# Mutating a minibinder against thioredoxin from Mycobacteriaceae

Target thioredoxin: MTTQDITAERFNETIINNEIVLVDFWASWCGPCRAFAPTFAASSEKHPDVVHAKVDTEAEQQLAAAADIRSIPTLMAFKKGKLVFNQAGALPPAALEELVQKVKEFDIDAAMAEQENGQPE

Starting binder: DFFSKVVSDFLEKYEAFFEFIFMQALLRDGKVDGEELEKRFRIGFNFFMRDSKFSKREKKKLFRRFLRLFFKRNKRLLKYLR

Predicted starting complex, target first:
């Protein structure tokens, strides 16, 4: 398997040390989470340059609480340590592939430069 | 002073996590509620400080300094607080 199970201790390090990280927040009692797992795993094999991380919300309750996870599955994407996608619910394979492509194409450096030029109101 | 050094070192290690919490709330709601954010920041802070030898009183002081330093370093985020 090319997906990574991560703990709260490893969460920050994983996000800042990898250019693109997808995070699947799940739990074993969650049927839709189990149904999404093969799609997420297949994406991880197709895109070895993208970290596919899984957070078990039952094992990492404090991380889930801090992140205010209100439903599972929840999928997040990070680029260069910044959250760029956050959506509750699983994605069909084609939609997940589209997300990966959009994240790869997203110019986070340009977006961050725009924020740095923020002005007083 | 020593507490300022502790908070600075903490932020150098964990700042991205707390920025993530802020941005998650912002992307979901369009604005960030300060009381809810502080609650979530406290959960994360207490978790990552769980192995420290500081007392509860000291951790409360450190948390307040952490909040001030976080927003001093991330002033652009203040405009999104309720």
């Amino acid at each position: 398997m090319t997906t990574q199970d991560i703990t709260a201790e490893r969460f920050n390090e994983t996000i800042i040390n990898n250019e693109i990280v997808l995070v699947d927040f799940w739990a074993s009692w969650c049927g839709p989470c189990r149904a999404f797992a093969p799609t997420f795993a297949a994406s991880s094999e197709k895109h070895p340059d993208v970290v596919h991380a899984k957070v078990d919300t039952e094992a990492e309750q404090q991380l889930a609480a801090a992140a205010d996870i209100r439903s599972i599955p929840t999928l997040m994407a990070f680029k260069k340590g910044k959250l760029v996608f956050n959506q509750a619910g699983a994605l069909p394979p084609a939609a997940l592939e589209e997300l990966v492509q959009k994240v790869k194409e997203f110019d986070i450096d340009a977006a961050m430069a725009e924020q740095e030029n923020g002005q007083p109101e | 002073d020593f507490f300022s050094k502790v908070v600075s070192d903490f932020l150098e290690k964990y700042e991205a996590f707390f920025e993530f919490i802020f941005m998650q709330a912002l992307l979901r709601d369009g604005k960030v509620d300060g009381e809810e954010l502080e609650k979530r920041f406290r959960i994360g802070f207490n978790f990552f400080m769980r192995d420290s030898k500081f007392s509860k009183r000291e951790k409360k002081k450190l948390f307040r300094r952490f909040l001030r330093l976080f927003f001093k370093r991330n002033k652009r985020l203040l405009k999104y607080l309720r």

Every structure and binding outcome here came from computation rather than experiment.

## Round 1: F20->L

F20->L was predicted to be favorable for binding. In the binder's first helix, F20 sat against a hydrophobic patch formed by target F11, A67, M76, F78 and L83. Leucine kept all of these except A67, which binder F17 picked up. Binder F47 also gained target L63 and binder R76 reached target M112, while binder K13 lost a backbone hydrogen bond to target N12 and binder I21 eased off target A66.

My inference is that the smaller side chain still covered the patch while letting its neighbors settle better. The L20 design became the template, the running best on which further mutations were made.

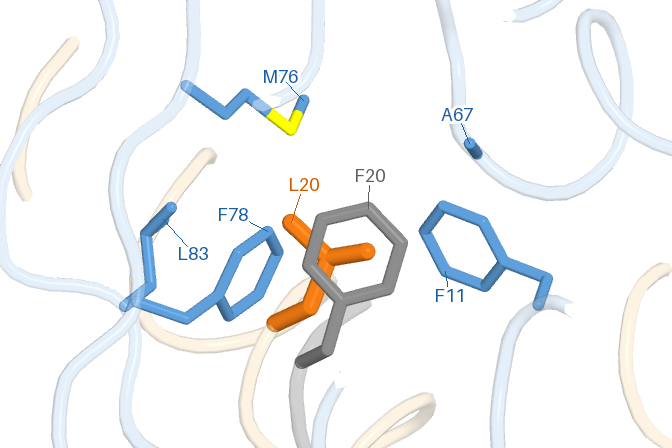
F20->L with the old side chain in gray, the new one in orange, and target F11, A67, M76, F78 and L83 in blue. In every panel, a dashed line is a polar contact in that particular model; the text counts only contacts that most of the models share.

## Round 2: Q24->N

Here's my read on the Q24->N prediction: probably a large loss in affinity. Binder Q24, in helix 1, hydrogen-bonded to the backbone of target A67. Asparagine kept that bond and added another to target N86, but the surroundings shifted. The binder gained backbone bonds to target N12 and packing on target A66, while its R28 lost a bond to the target D68 backbone and its Y14 and E19 lost packing. The shorter amide may have reached its partner only at its neighbors' expense.

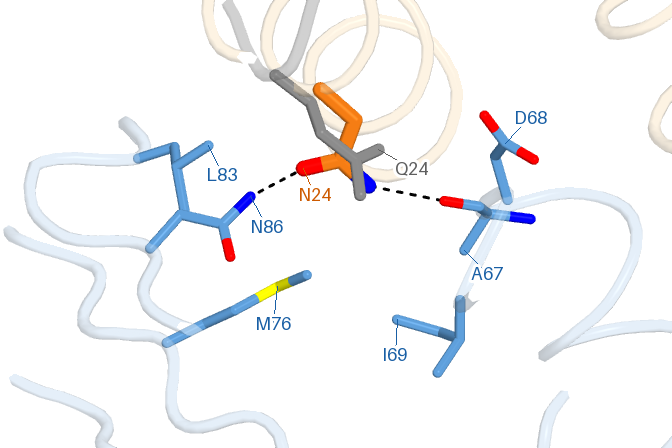
Q24->N beside target A67, D68, I69, M76, L83 and N86.

## Round 3: L27->Q

The L27->Q change seemed to hurt predicted binding badly. Binder L27, in helix 1, only grazed target L83 and N86, and the glutamine variant could not be placed reliably on the target. A polar amide may have been a poor neighbor for hydrophobic target L83, though such light contact hardly explained the size of the drop.

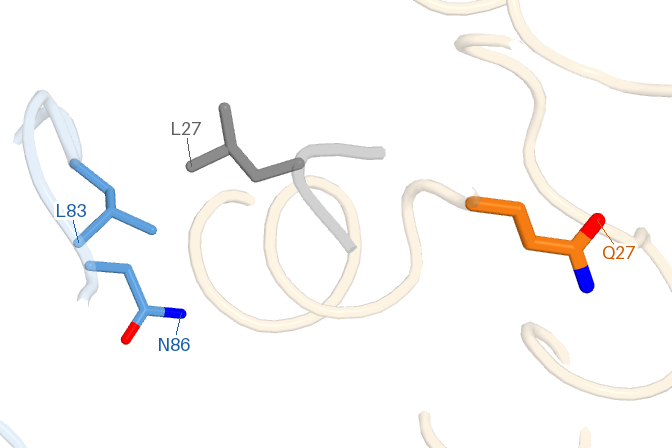
L27->Q overlaid on the template's pose, near target L83 and N86.

## Round 4: Y14->Q

Introducing Y14->Q gave a steep decline in modelled binding. The tyrosine, in binder helix 1, rested against target N12, whereas glutamine only brushed it. An aromatic ring offers an asparagine a broad, rigid surface, and the flexible replacement probably could not supply the same fit. The template kept Y14.

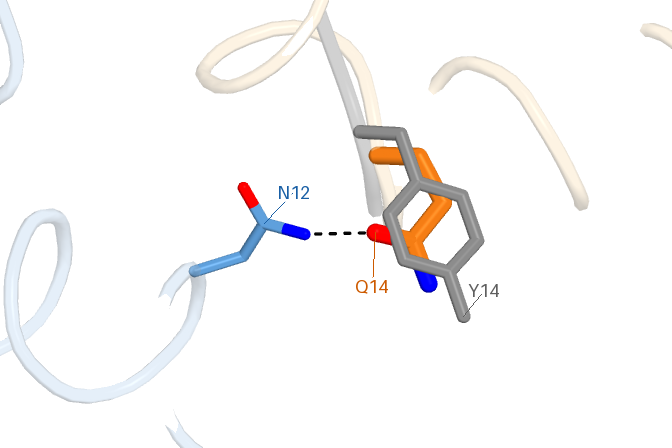
Y14->Q next to target N12.

## Round 5: E19->Q

Introducing E19->Q into the binder sharply decreased its predicted affinity for the target. From helix 1, E19 lay against target K82 and formed a salt bridge with it. Glutamine managed only a hydrogen bond. Binder R76 no longer sat close to the like-charged target K82, but any relief was insufficient. Since glutamate and glutamine are nearly the same shape, the negative charge was probably what mattered.

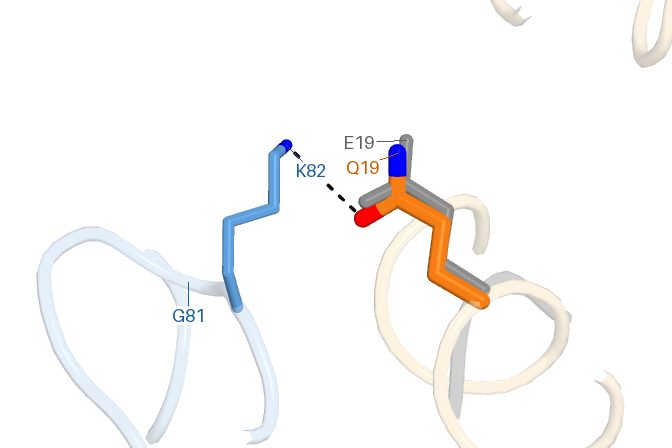
E19->Q with target G81 and K82.

## Round 6: K75->H

With K75->H, computed binding held about steady. Neither lysine nor histidine at this site in binder helix 4 made lasting contact with the target. The adjacent binder R76 lost its hydrogen bond to target Q115 at no evident cost, suggesting that the bond contributed little. The template stayed as it was.

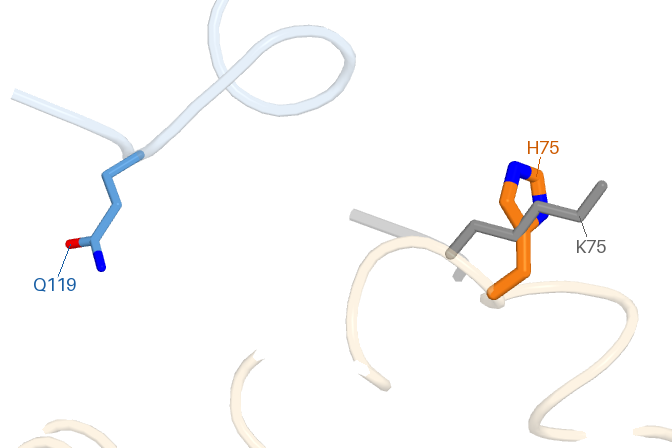
K75->H shown with target Q119.

## Round 7: R76->F

R76->F was roughly neutral for predicted binding. The arginine, in binder helix 4, lay against target M112 and Q115 and hydrogen-bonded to the latter, but also sat near the positive target K82. Phenylalanine removed both the bond and the like-charge pairing, and leaned on target Q115 and E116. Either the effects cancelled or this region counted for little. The mutation was not carried forward.

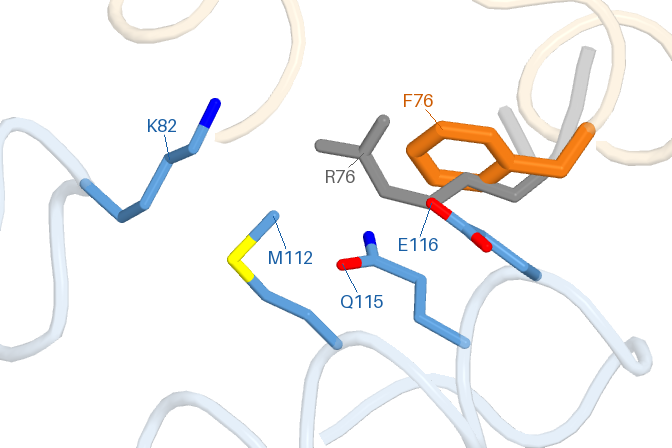
R76->F among target K82, M112, Q115 and E116.

## Round 8: Q24->M

My read on Q24->M, as modelled: probably a major loss in affinity. Methionine has about the reach of glutamine but cannot donate the hydrogen bond that binder Q24 made to the target A67 backbone. No dependable bound arrangement emerged. Taken with the asparagine result, this suggested that the site needed both a polar tip and enough length to deliver it.

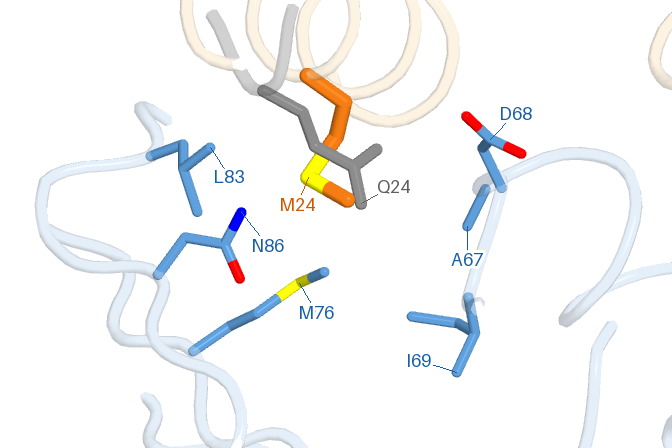
Q24->M with target A67, D68, I69, M76, L83 and N86.

## Round 9: K79->P

The K79->P change seemed to do next to nothing to predicted binding. Binder K79, in helix 4, skimmed target Q115 and N117. Proline made no persistent contact, and binder Q24 gained a hydrogen bond to target N86. Proline usually disrupts helices, but this close to the chain's end there may have been little to disturb. The template retained lysine.

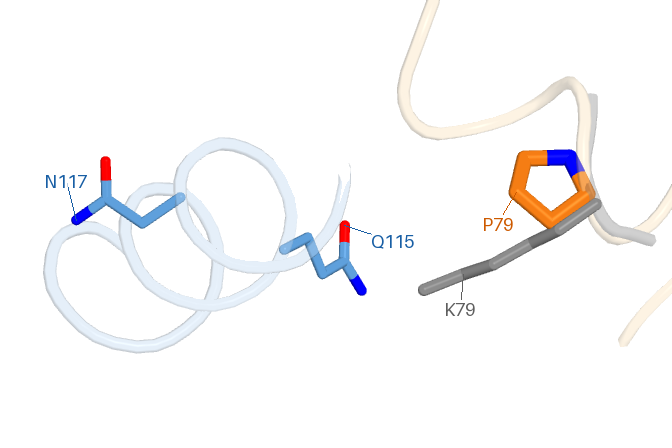
K79->P near target Q115 and N117.

## Round 10: F48->Y

Putting in F48->Y brought a decline in computed binding. Binder F48, in helix 2, made only glancing contact with target A8, N12 and L63. Tyrosine pressed against target A8 and hydrogen-bonded to its backbone and to target N12. Meanwhile, binder I21 regained target A66 and binder F47 lost target L63.

The new bonds may not have repaid the lost hydrophobic packing and the cost of stripping water from a hydroxyl. The template kept F48.

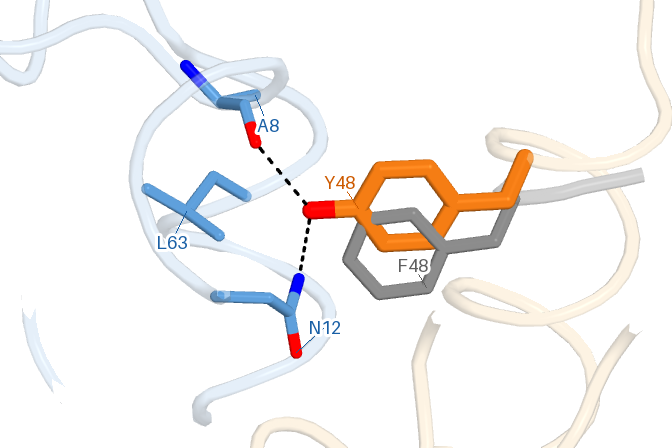
F48->Y alongside target A8, N12 and L63.

## Round 11: L27->M

Introducing L27->M into the binder increased its predicted affinity for the target. Where leucine had just skirted target L83 and N86, methionine settled against L83 and V84 on the target's strand. Its longer, unbranched side chain probably reached hydrophobic surface that leucine could not. Glutamine, of similar length, had fared badly here, so nonpolar character appeared to matter along with reach. The design carrying L20 and M27 became the template.

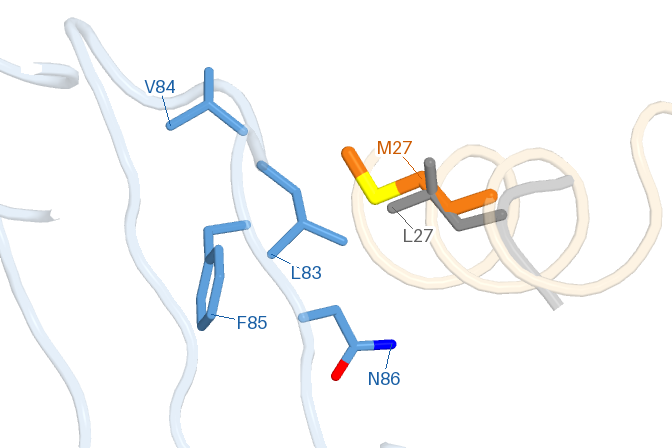
L27->M beside target L83, V84, F85 and N86.

## Round 12: A16->L

With A16->L, modelled binding weakened severely. The methyl group of binder A16, in helix 1, was tucked against target I16. The leucine variant yielded no trustworthy complex, so its contacts could not be read. Most likely alanine already filled the available space, and a bulkier group kept the helix from seating.

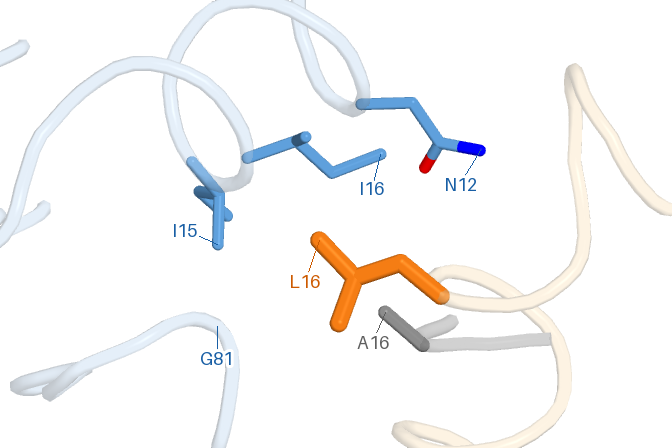
A16->L with target N12, I15, I16 and G81.

## Round 13: I21->D

I21->D was predicted to be strongly unfavorable for binding. Binder I21, in helix 1, had only faint contact with target A66, yet with aspartate the binding mode became uncertain. That contact alone did not explain the result. A charge beside a nonpolar surface could have been costly, and aspartate's low helix propensity could have unsettled the binder itself.

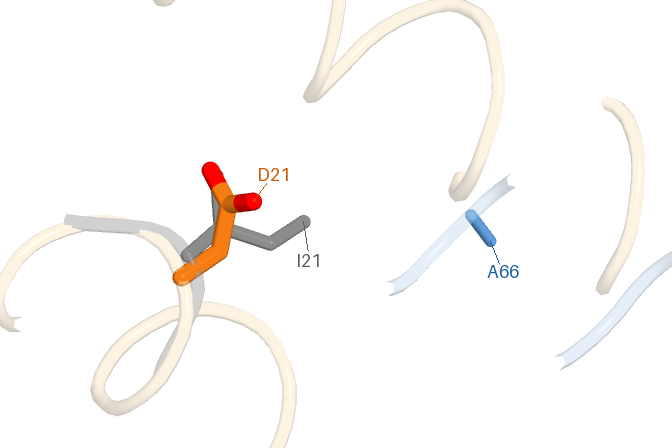
I21->D superimposed on the template's pose, with target A66.

## Round 14: Q24->A

Here's how I read the Q24->A prediction: probably a big loss in affinity. Alanine gave up the hydrogen bond to the target A67 backbone and scarcely reached target L83 and N86. Binder F17 lost target A67, binder R28 lost its bond to the target D68 backbone, and binder R76 lost packing on target Q115. New packing by binder I21 and M27, on target A66 and F85 respectively, did not compensate. As with asparagine and methionine, the result pointed to glutamine's combination of length and hydrogen bonding.

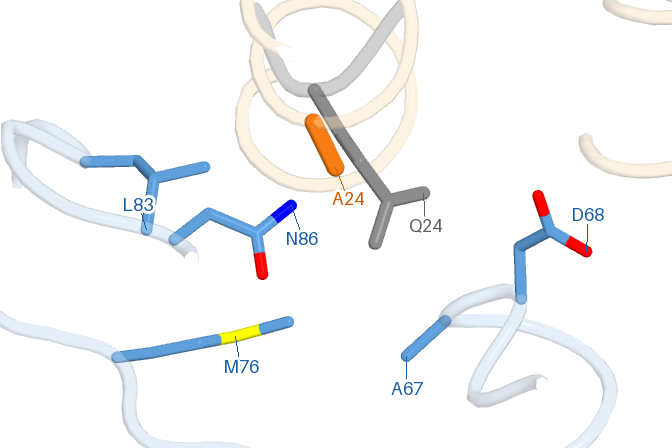
Q24->A near target A67, D68, M76, L83 and N86.

## Round 15: K13->E

The K13->E change seemed to make no real difference to computed binding. In binder helix 1, lysine lightly touched target N12 and I16, and glutamate lightly touched N12 alone. Neither formed a salt bridge with the target, which probably explained why reversing the charge was tolerated. K13 stayed in the template.

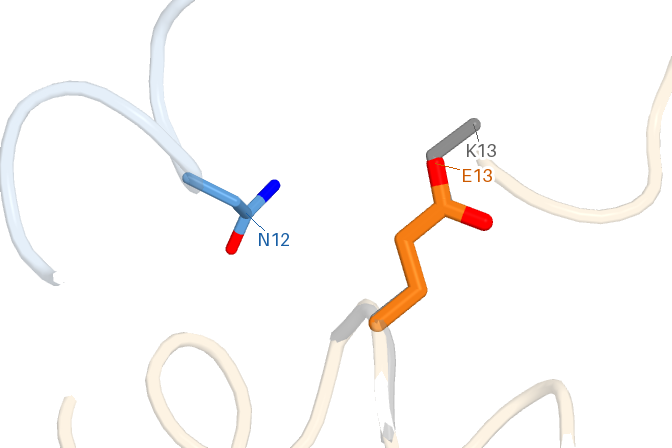
K13->E beside target N12.

## Round 16: R28->K

Swapping in R28->K produced a sharp fall in predicted binding. Binder R28, in helix 1, formed a salt bridge with target D68, hydrogen-bonded to its backbone, and lay against target R70 despite their like charges. The lysine variant found no convincing placement. Charge alone was apparently insufficient: arginine's flat guanidinium group can stack and donate hydrogen bonds across a span that lysine's amine cannot match.

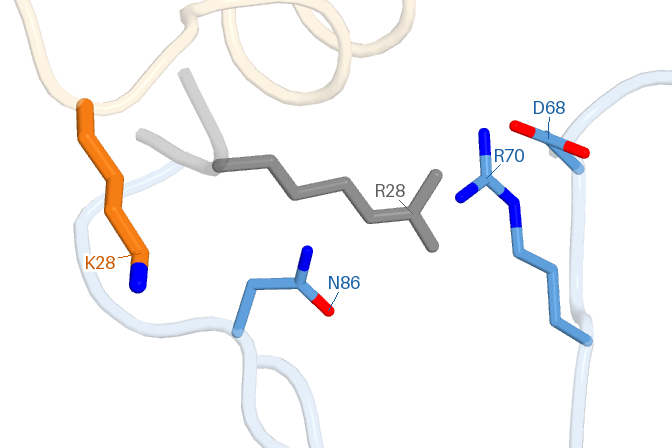
R28->K laid over the template's pose, with target D68, R70 and N86.

## Round 17: R50->H

Introducing R50->H into the binder greatly decreased its expected affinity. From a binder loop, R50 made a salt bridge with target E9, whereas histidine had no sustained contact with the target. Histidine is shorter and mostly uncharged at neutral pH, so it probably lacked both the reach and the charge for this pairing.

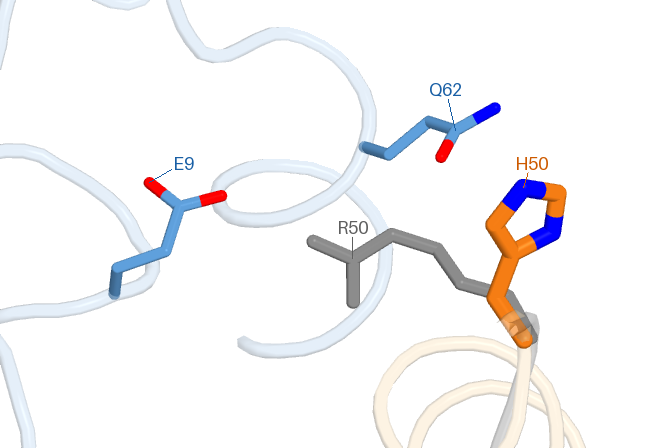
R50->H with target E9 and Q62.

## Round 18: Y14->L

With Y14->L, predicted binding weakened greatly. Leucine still packed against target N12, as binder Y14 had, so the contacts did not account for the loss. With glutamine also faring poorly, I suspect that something particular to tyrosine, perhaps its flat ring, mattered here.

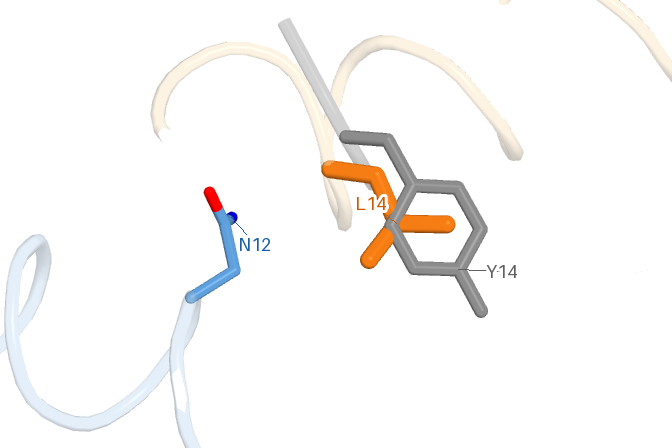
Y14->L alongside target N12.

## What this target wants from a binder

The best design carried F20->L and L27->M. Its predicted binding was far better than the starting binder's, and its interface was modelled with confidence.

Final binder: DFFSKVVSDFLEKYEAFFELIFMQALMRDGKVDGEELEKRFRIGFNFFMRDSKFSKREKKKLFRRFLRLFFKRNKRLLKYLR

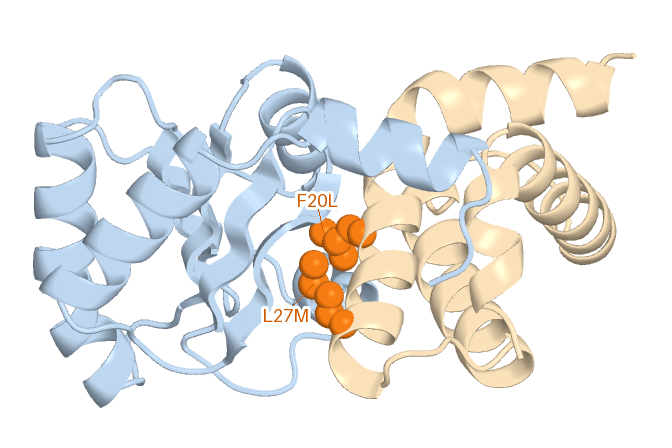
The final complex, with the target in pale blue, the binder in pale orange, and the side chains from F20->L and L27->M as orange spheres.

The predictions favored a well-fitted hydrophobic face on binder helix 1: leucine over phenylalanine at 20, against target F11, M76 and F78; methionine at 27, reaching target L83 and V84; a small residue at 16, against target I16; and tyrosine at 14, on target N12. Binder F17, M23, I43 and F47 added packing but were never mutated.

Around that face, they favored specific polar partners: binder Q24 for the target A67 backbone, binder E19 for target K82, and binder R28 and R50 for target D68 and E9, respectively. Binder R40 also paired with target D68, though it went untested. The substitutions tried at binder positions 13, 75, 76 and 79 made little difference.

On the binder, the predictions argued against bulk at 16, aspartate at 21, a polar amide at 27, an added hydroxyl at 48, and replacing Y14 or R50. Even conservative-looking swaps at E19, Q24 and R28 carried large predicted costs.